# Designing an antibody Fv against ornithine cyclodeaminase

## The starting design and how it sits

The target is ornithine cyclodeaminase, or possibly one domain of it. Every structure and outcome here is computed, and none has been checked by experiment.

Target sequence: MKRHATAHWSGNLADGTGSLTTQSGALSDHAYSFKARFEDESGTSGTNPEELLAAAHAGCFTMQLSHLLAENGTPATDLDTKCIVSVEPKDGGGFEITRSALTLTAVVEGIEQDDFDAIADKAKNGCPMSVALGAIDITLGTQLQ

Starting design: VH: QVQLQESGPGLVAPSQSLSITCTVSGFSLTGSAMNWVRQPPGKGLEWLGMIYSKEIISYNSALKSRLSISKDNSKSQVFLKMNSLHTDDTARYYCARPLSKGRIYWGQGTTLTVSS VL: DIVLTQSPASLSASVGETVTITCRASGNIDDSLAWYQQKQGKSPQLLVYYASELADGVPSRFSGSGSGTQYSLKINSLQPDDFGSYYCQHRDLFSLTFGGGTKLEIK

Binder residues are marked HC for heavy chain or LC for light chain, and are numbered sequentially along each chain.

The HC CDR-H3 loop lies along target residues 88 to 91. HC R97 hydrogen-bonds to the backbone of target K90 and D91, while HC K101 and HC R103 form salt bridges with target D137 and D91, respectively. LC L93 and LC F94 cover an aromatic patch made of target F34, F38 and F95. Along the target's strands, LC D30 pairs with target K82 and LC E53 with target R99.

## HC A33→L and HC K101→R

Should this candidate be considered a predicted gain-of-binding variant?

Result: Yes, it gains predicted binding. HC A33 has no steady contact, whereas leucine reaches target P89 and F95. Arginine at HC 101 keeps the lysine's backbone hydrogen bond to target E88 and its salt bridge with target D137. The added nonpolar contact is a plausible cause, though the replacements are not tested separately. Both carry forward into the running best.

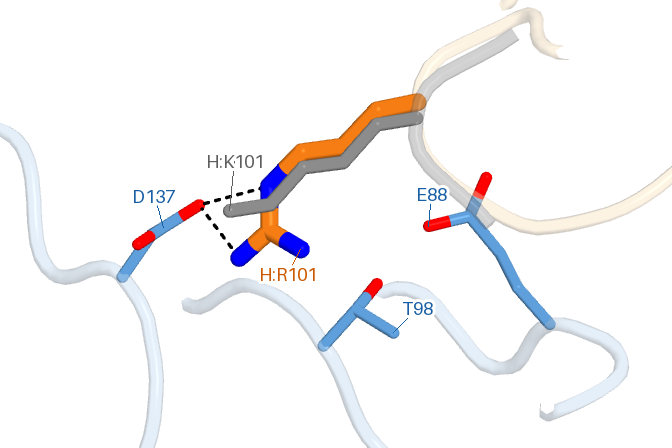
HC K101→R is shown near target E88, T98 and D137, with the old side chain gray, the new one orange and target residues blue. Only one of the repeated predictions is pictured each time, with dashes for its possible hydrogen bonds; the discussion ignores those that don't recur across predictions.

## LC Y50→F and LC D92→N

What is the predicted call on this pair: keep, cut, or indifferent?

Result: Indifferent; predicted binding is flat. Without its hydroxyl, LC 50 gives up hydrogen bonds to target E88 and T98, but the ring rests against target S86, E88 and R99. LC N92 hydrogen-bonds to target E41, which the aspartate does not steadily touch. Gains and losses may cancel, and the running best stands.

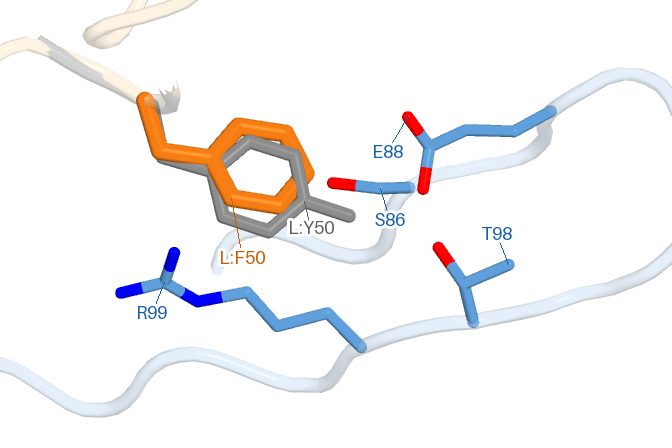
LC Y50→F is shown with target S86, E88, T98 and R99.

## HC I56→G, HC R97→K, HC L99→M and HC S100→T

Would this candidate be expected to bind less well than the running best?

Result: Yes, the model has it binding less well. Glycine at HC 56 loses the isoleucine's contact with target L13 and F34. HC K97 bonds to the backbone of target D91 but no longer K90, and HC M99 loses touch with target P89. HC T100 reaches target E96 and T98 but drops the backbone bond to target P89. Thinner nonpolar packing and weaker backbone anchoring may both contribute, and none of these replacements is kept.

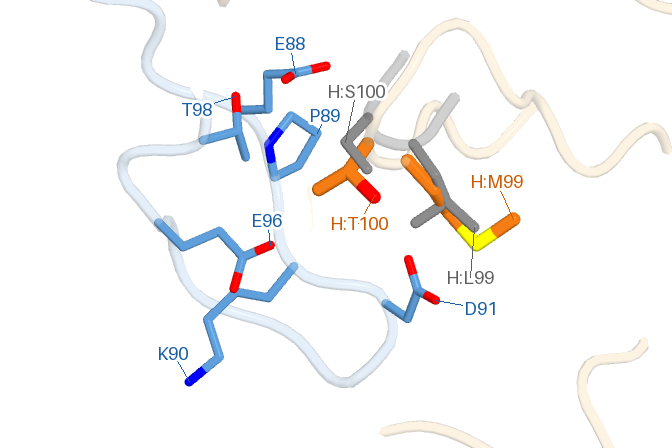
HC S100→T and HC L99→M are shown beside target E88, P89, K90, D91, E96 and T98.

## HC P98→V and HC R101→Y

Does this pair count as a gain of binding in the model?

Result: No, it loses a great deal of predicted binding. HC Y101 leans on target T98, giving up both the salt bridge with target D137 and the backbone bond to target E88. Valine at HC 98 only grazes target P89, as proline does, but removing proline may loosen the loop. HC R97 also loses its bond to target K90. The pair is dropped.

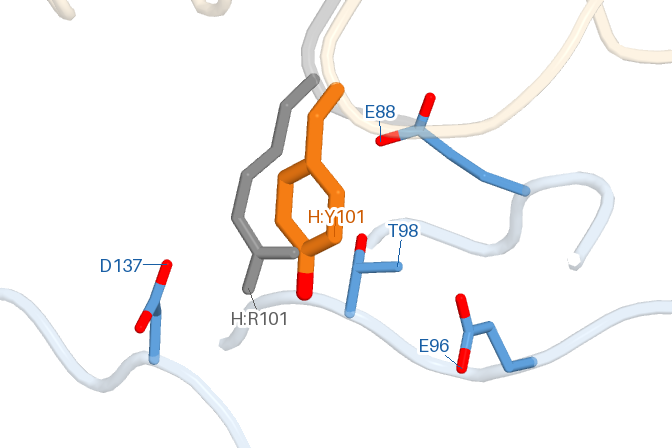
HC R101→Y is shown with target E88, E96, T98 and D137.

## HC G31→F and LC D30→S

Going by the prediction, is this pair a keep, a cut, or indifferent?

Result: Cut; predicted binding worsens. HC F31 retains the backbone bond to target G94 and adds contact with target G93. LC S30, short and uncharged, loses the salt bridge with target K82 and only brushes target I84. LC E53 also parts from target R99. The new ring apparently does not make up for these losses.

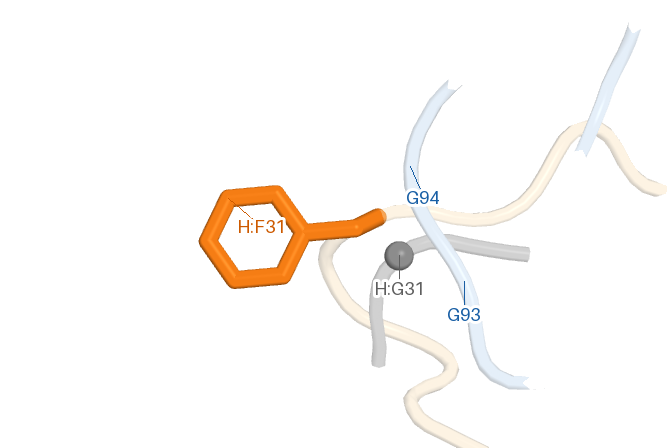
HC G31→F is shown next to target G93 and G94.

## HC S32→H, HC R101→G, LC D30→F and LC D92→K

Is this candidate predicted to bind less well than the running best?

Result: Yes, far less well in the model. Two previously idle positions find partners: HC H32 bonds to the backbone of target D91 and G93, and LC K92 forms a salt bridge with target E41. However, HC G101 cannot pair with target D137, nor LC F30 with target K82. Those established charge pairs may matter more than the new contacts. The candidate is set aside.

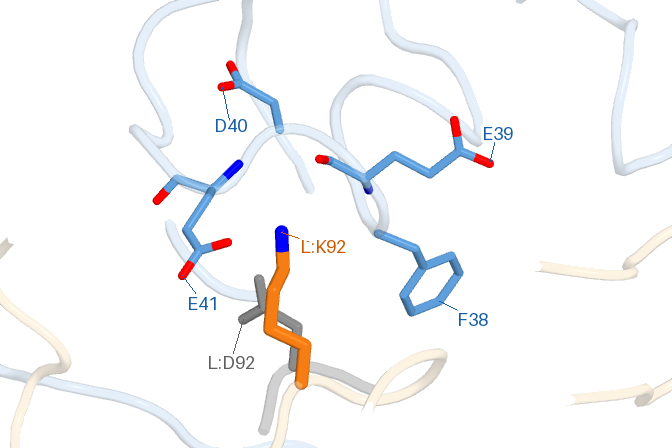
LC D92→K is shown with target F38, E39, D40 and E41.

## HC I56→V, HC S100→H, LC D30→E and LC L93→W

Should these replacements be read as a predicted gain of binding?

Result: No, they bring a large predicted loss. LC E30 preserves the salt bridge with target K82, HC H100 adds contact with target T98, and HC V56 trades target L13 for F38. LC W93 keeps target F95 but leaves F38, reaching toward target R37, E50 and V87. Tryptophan may be too bulky for the leucine's place, although the contacts do not clearly explain so large a drop. Nothing carries forward.

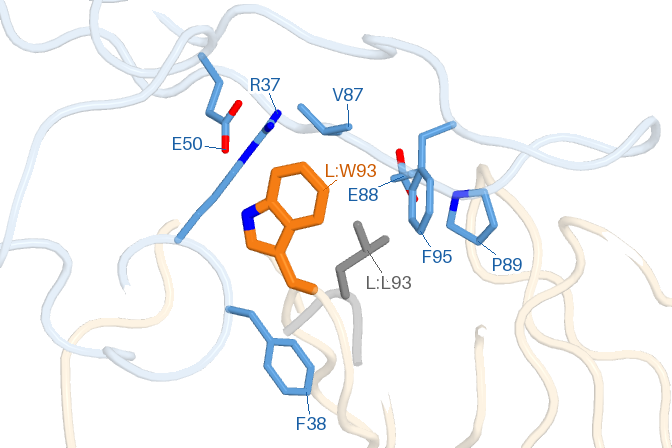
LC L93→W is shown among target R37, F38, E50, V87, E88, P89 and F95.

## HC I56→V, LC D30→Q, LC Y50→E and LC L93→Q

What call does the model give here: keep, cut, or indifferent?

Result: Cut; predicted binding worsens sharply. LC E50 gains a salt bridge with target R99 at the price of the tyrosine's ring packing and hydrogen bonds. LC Q30 loses the pairing with target K82, LC Q93 loses target F95, and HC V56 loses target L13. With so much contact removed at once, no single replacement can be blamed.

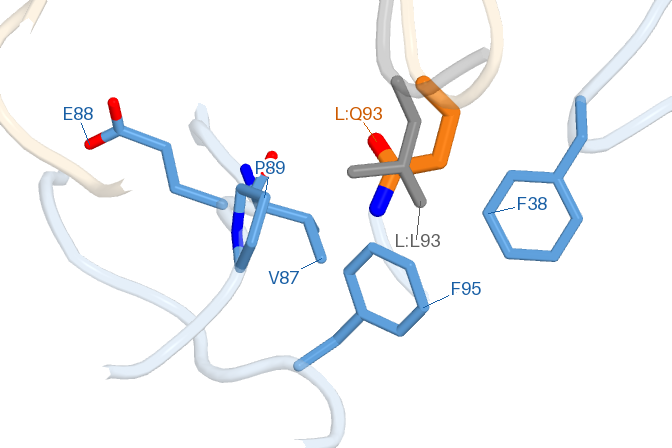
LC L93→Q is shown with target F38, V87, E88, P89 and F95.

## HC R97→K and LC L93→K

Would this variant be expected to bind less well than the running best?

Result: No, it is predicted to bind about as well. Here HC K97 preserves the arginine's bonds to the backbone of target K90 and D91. LC K93 loses target F95, but stays against target F38 and bonds to the backbone of target D40. Lysine's long hydrocarbon stem may partly stand in for leucine while its tip finds a polar partner. The running best is unchanged.

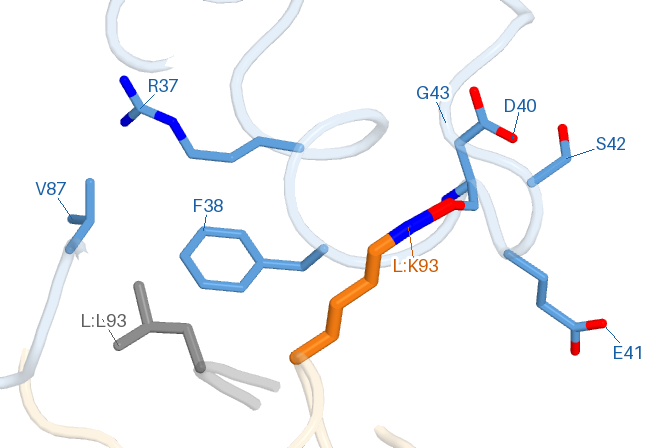
LC L93→K is shown near target R37, F38, D40, E41, S42, G43 and V87.

## HC L33→I, HC R97→K, HC R101→H and LC D30→K

Is this a gain-of-binding variant, as modelled?

Result: No, it loses predicted binding. HC I33 touches target F95 but not P89, and HC K97 loses the bond to target K90. HC H101 offers target D137 a hydrogen bond in place of a salt bridge. LC K30 puts a positive charge where an acid paired with target K82. Poorer charge matching is a likely contributor, and the candidate is dropped.

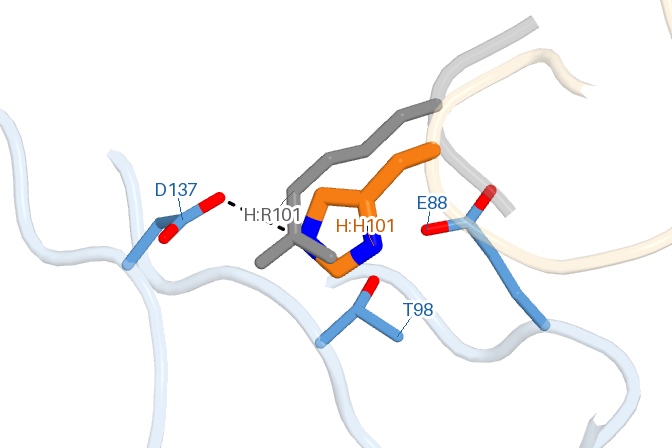
HC R101→H is shown with target E88, T98 and D137.

## HC S32→F, HC S100→P, HC R103→F and HC Y105→H

On predicted binding, is this set a keep, a cut, or indifferent?

Result: Cut; modelled binding worsens. HC F32 newly lies against target D91, G92 and G93. Proline at HC 100 has no amide hydrogen to donate, and the backbone bond to target P89 disappears. HC F103 loses the salt bridge with target D91; HC R97 takes it up but releases target K90. HC 105 has no steady contact either way. The lost polar contacts may outweigh the new packing.

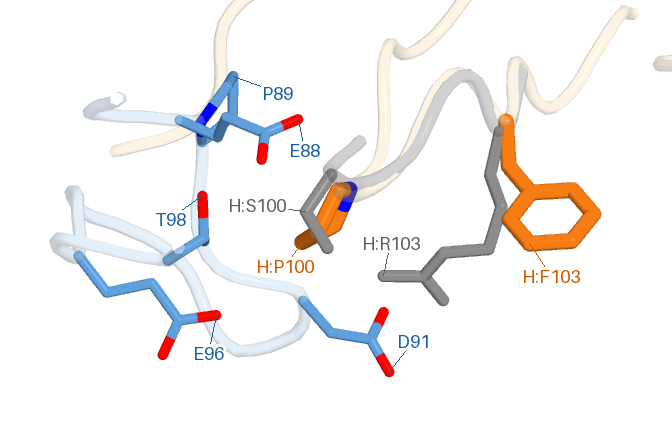
HC S100→P and HC R103→F are shown with target E88, P89, D91, E96 and T98.

## HC E55→N, HC S100→M, LC L93→W and LC F94→L

Does the model have this candidate binding less well than the running best?

Result: Yes, predicted binding is weaker. HC 55 stays at the fringe near target A14, while HC M100 spreads onto target K90, E96 and T98. LC W93 again leaves target F38, this time hydrogen-bonding to target E50. The smaller LC L94 keeps target F34 and F38 but loses F95. A poorer fit over the aromatic patch could explain the decline. None of these replacements is kept.

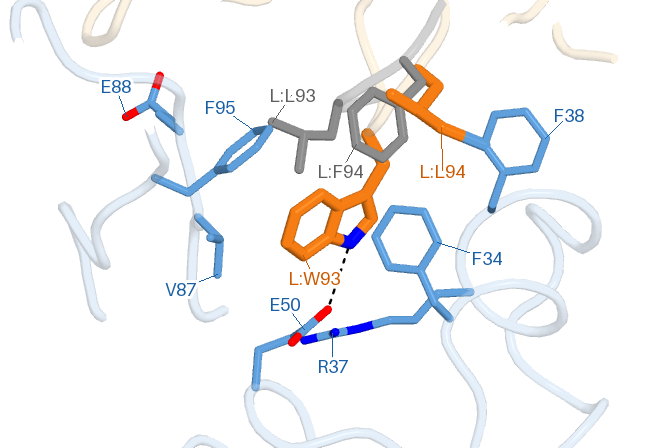
LC L93→W and LC F94→L are shown with target F34, R37, F38, E50, V87, E88 and F95.

## HC L99→R and HC R103→H

Should this pair be considered a predicted gain of binding?

Result: No, predicted binding falls. The salt bridge with target D91 moves from HC 103 to HC R99, and HC H103 has no steady contact. The leucine's packing against target P89 and D91 is lost. This suggests that relocating the charge does not replace having a nonpolar side chain and an arginine together. The running best stands.

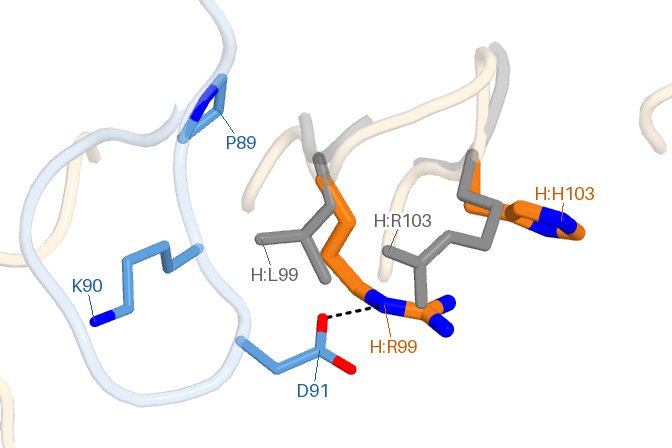
HC L99→R and HC R103→H are shown beside target P89, K90 and D91.

## HC L33→F, HC S53→N, LC Y50→F and LC D92→N

What is the computed call on these replacements: keep, cut, or indifferent?

Result: Keep; predicted binding improves. HC F33 meets target P89 and F95, as leucine does, but with a broad aromatic face. HC 53 has no steady contact before or after. LC F50 again trades hydrogen bonds for contact with target S86, and LC N92 bonds to target E41.

The LC pair is neutral by itself in the earlier prediction, which points toward the HC replacements or the combination. A snugger fit at HC 33 is plausible but not isolated. All four carry forward, even though HC S100 loses its backbone bond to target P89 and HC Y52 leaves target F95.

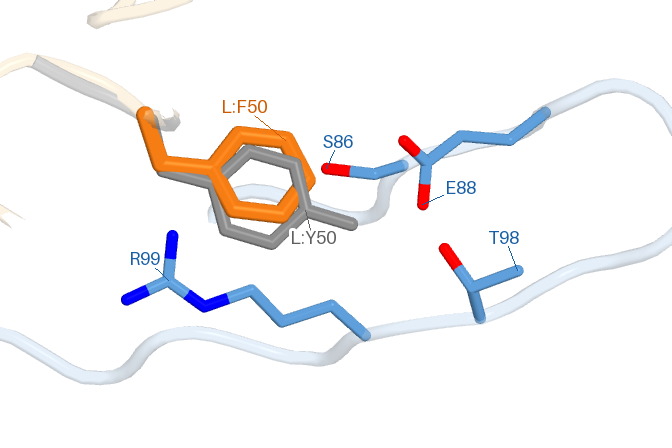
LC Y50→F is shown alongside target S86, E88, T98 and R99.

## HC F33→Q, HC Y52→I, LC D30→N and LC E53→R

Would this candidate be predicted to bind less well than the running best?

Result: Yes, far less well in the model. It cannot be placed reliably on the target, so its new contacts are unknown. The replacements remove the HC rings that meet target P89, G94 and F95, neutralize the partner of target K82, and reverse the charge facing target R99. Any of these could contribute, and the candidate is dropped.

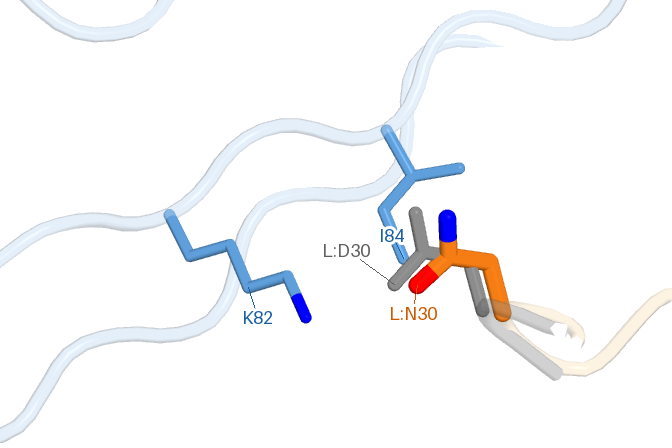
LC D30→N is shown with target K82 and I84.

## HC G31→Y, HC P98→I, LC D30→N and LC F94→H

Does this candidate qualify as a predicted gain-of-binding variant?

Result: No, the predicted loss is large. HC Y31 adds contact with target G93, and HC I98 only skims target P89, like the proline. LC N30 stays against target I84 but loses the salt bridge with target K82. LC H94 bonds to the backbone of target F38 but leaves target F34. The missing charge, a more polar ring and an altered CDR-H3 shape may all play a part. Nothing carries forward.

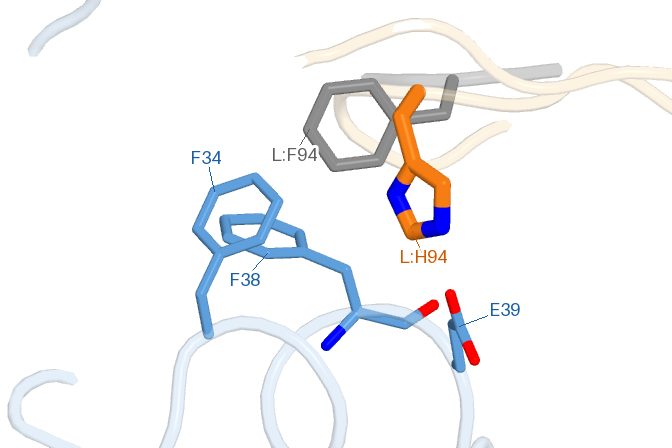
LC F94→H is shown with target F34, F38 and E39.

## The overall best design

The best design differs from the start by HC A33→F, HC S53→N, HC K101→R, LC Y50→F and LC D92→N. It is predicted to bind far better than the starting design, and its interface is modelled with confidence.

Final design: VH: QVQLQESGPGLVAPSQSLSITCTVSGFSLTGSFMNWVRQPPGKGLEWLGMIYNKEIISYNSALKSRLSISKDNSKSQVFLKMNSLHTDDTARYYCARPLSRGRIYWGQGTTLTVSS VL: DIVLTQSPASLSASVGETVTITCRASGNIDDSLAWYQQKQGKSPQLLVYFASELADGVPSRFSGSGSGTQYSLKINSLQPDDFGSYYCQHRNLFSLTFGGGTKLEIK

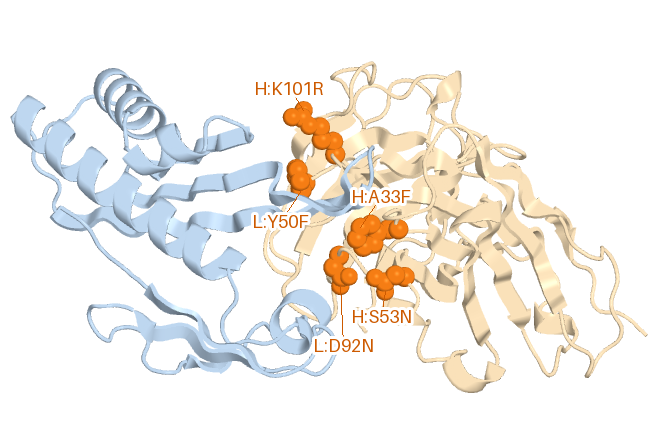
The whole final complex is shown with the target pale blue, the binder pale orange and the side chains that differ from the start as orange spheres.

## What does this target want from a binder?

The predictions favor nonpolar cover for target F34, F38, P89 and F95, supplied by HC F33, HC I56, LC L93 and LC F94. Lysine appears tolerable at LC 93, whereas tryptophan there occurs only in candidates that fare worse. At LC 50, either tyrosine or phenylalanine can lie against target E88 and R99.

Around this core, the predictions favor matched charges: arginine or lysine at HC 101 for target D137, arginine at HC 103 for target D91, and aspartate at LC 30 for target K82. LC E53 pairs with target R99, though that bridge is also lost in a neutral candidate. HC 97 suits a long basic side chain that reaches the backbone of target K90 and D91, supported by HC P98, L99 and S100.

The predictions discourage removing the charges at HC 101, HC 103 and LC 30, replacing HC P98, or thinning the cover on the aromatic patch. Bulky rings at HC 31 or HC 32 add contacts without rescuing any candidate that carries them. Because every candidate combines replacements, these preferences are inferences from the overall pattern.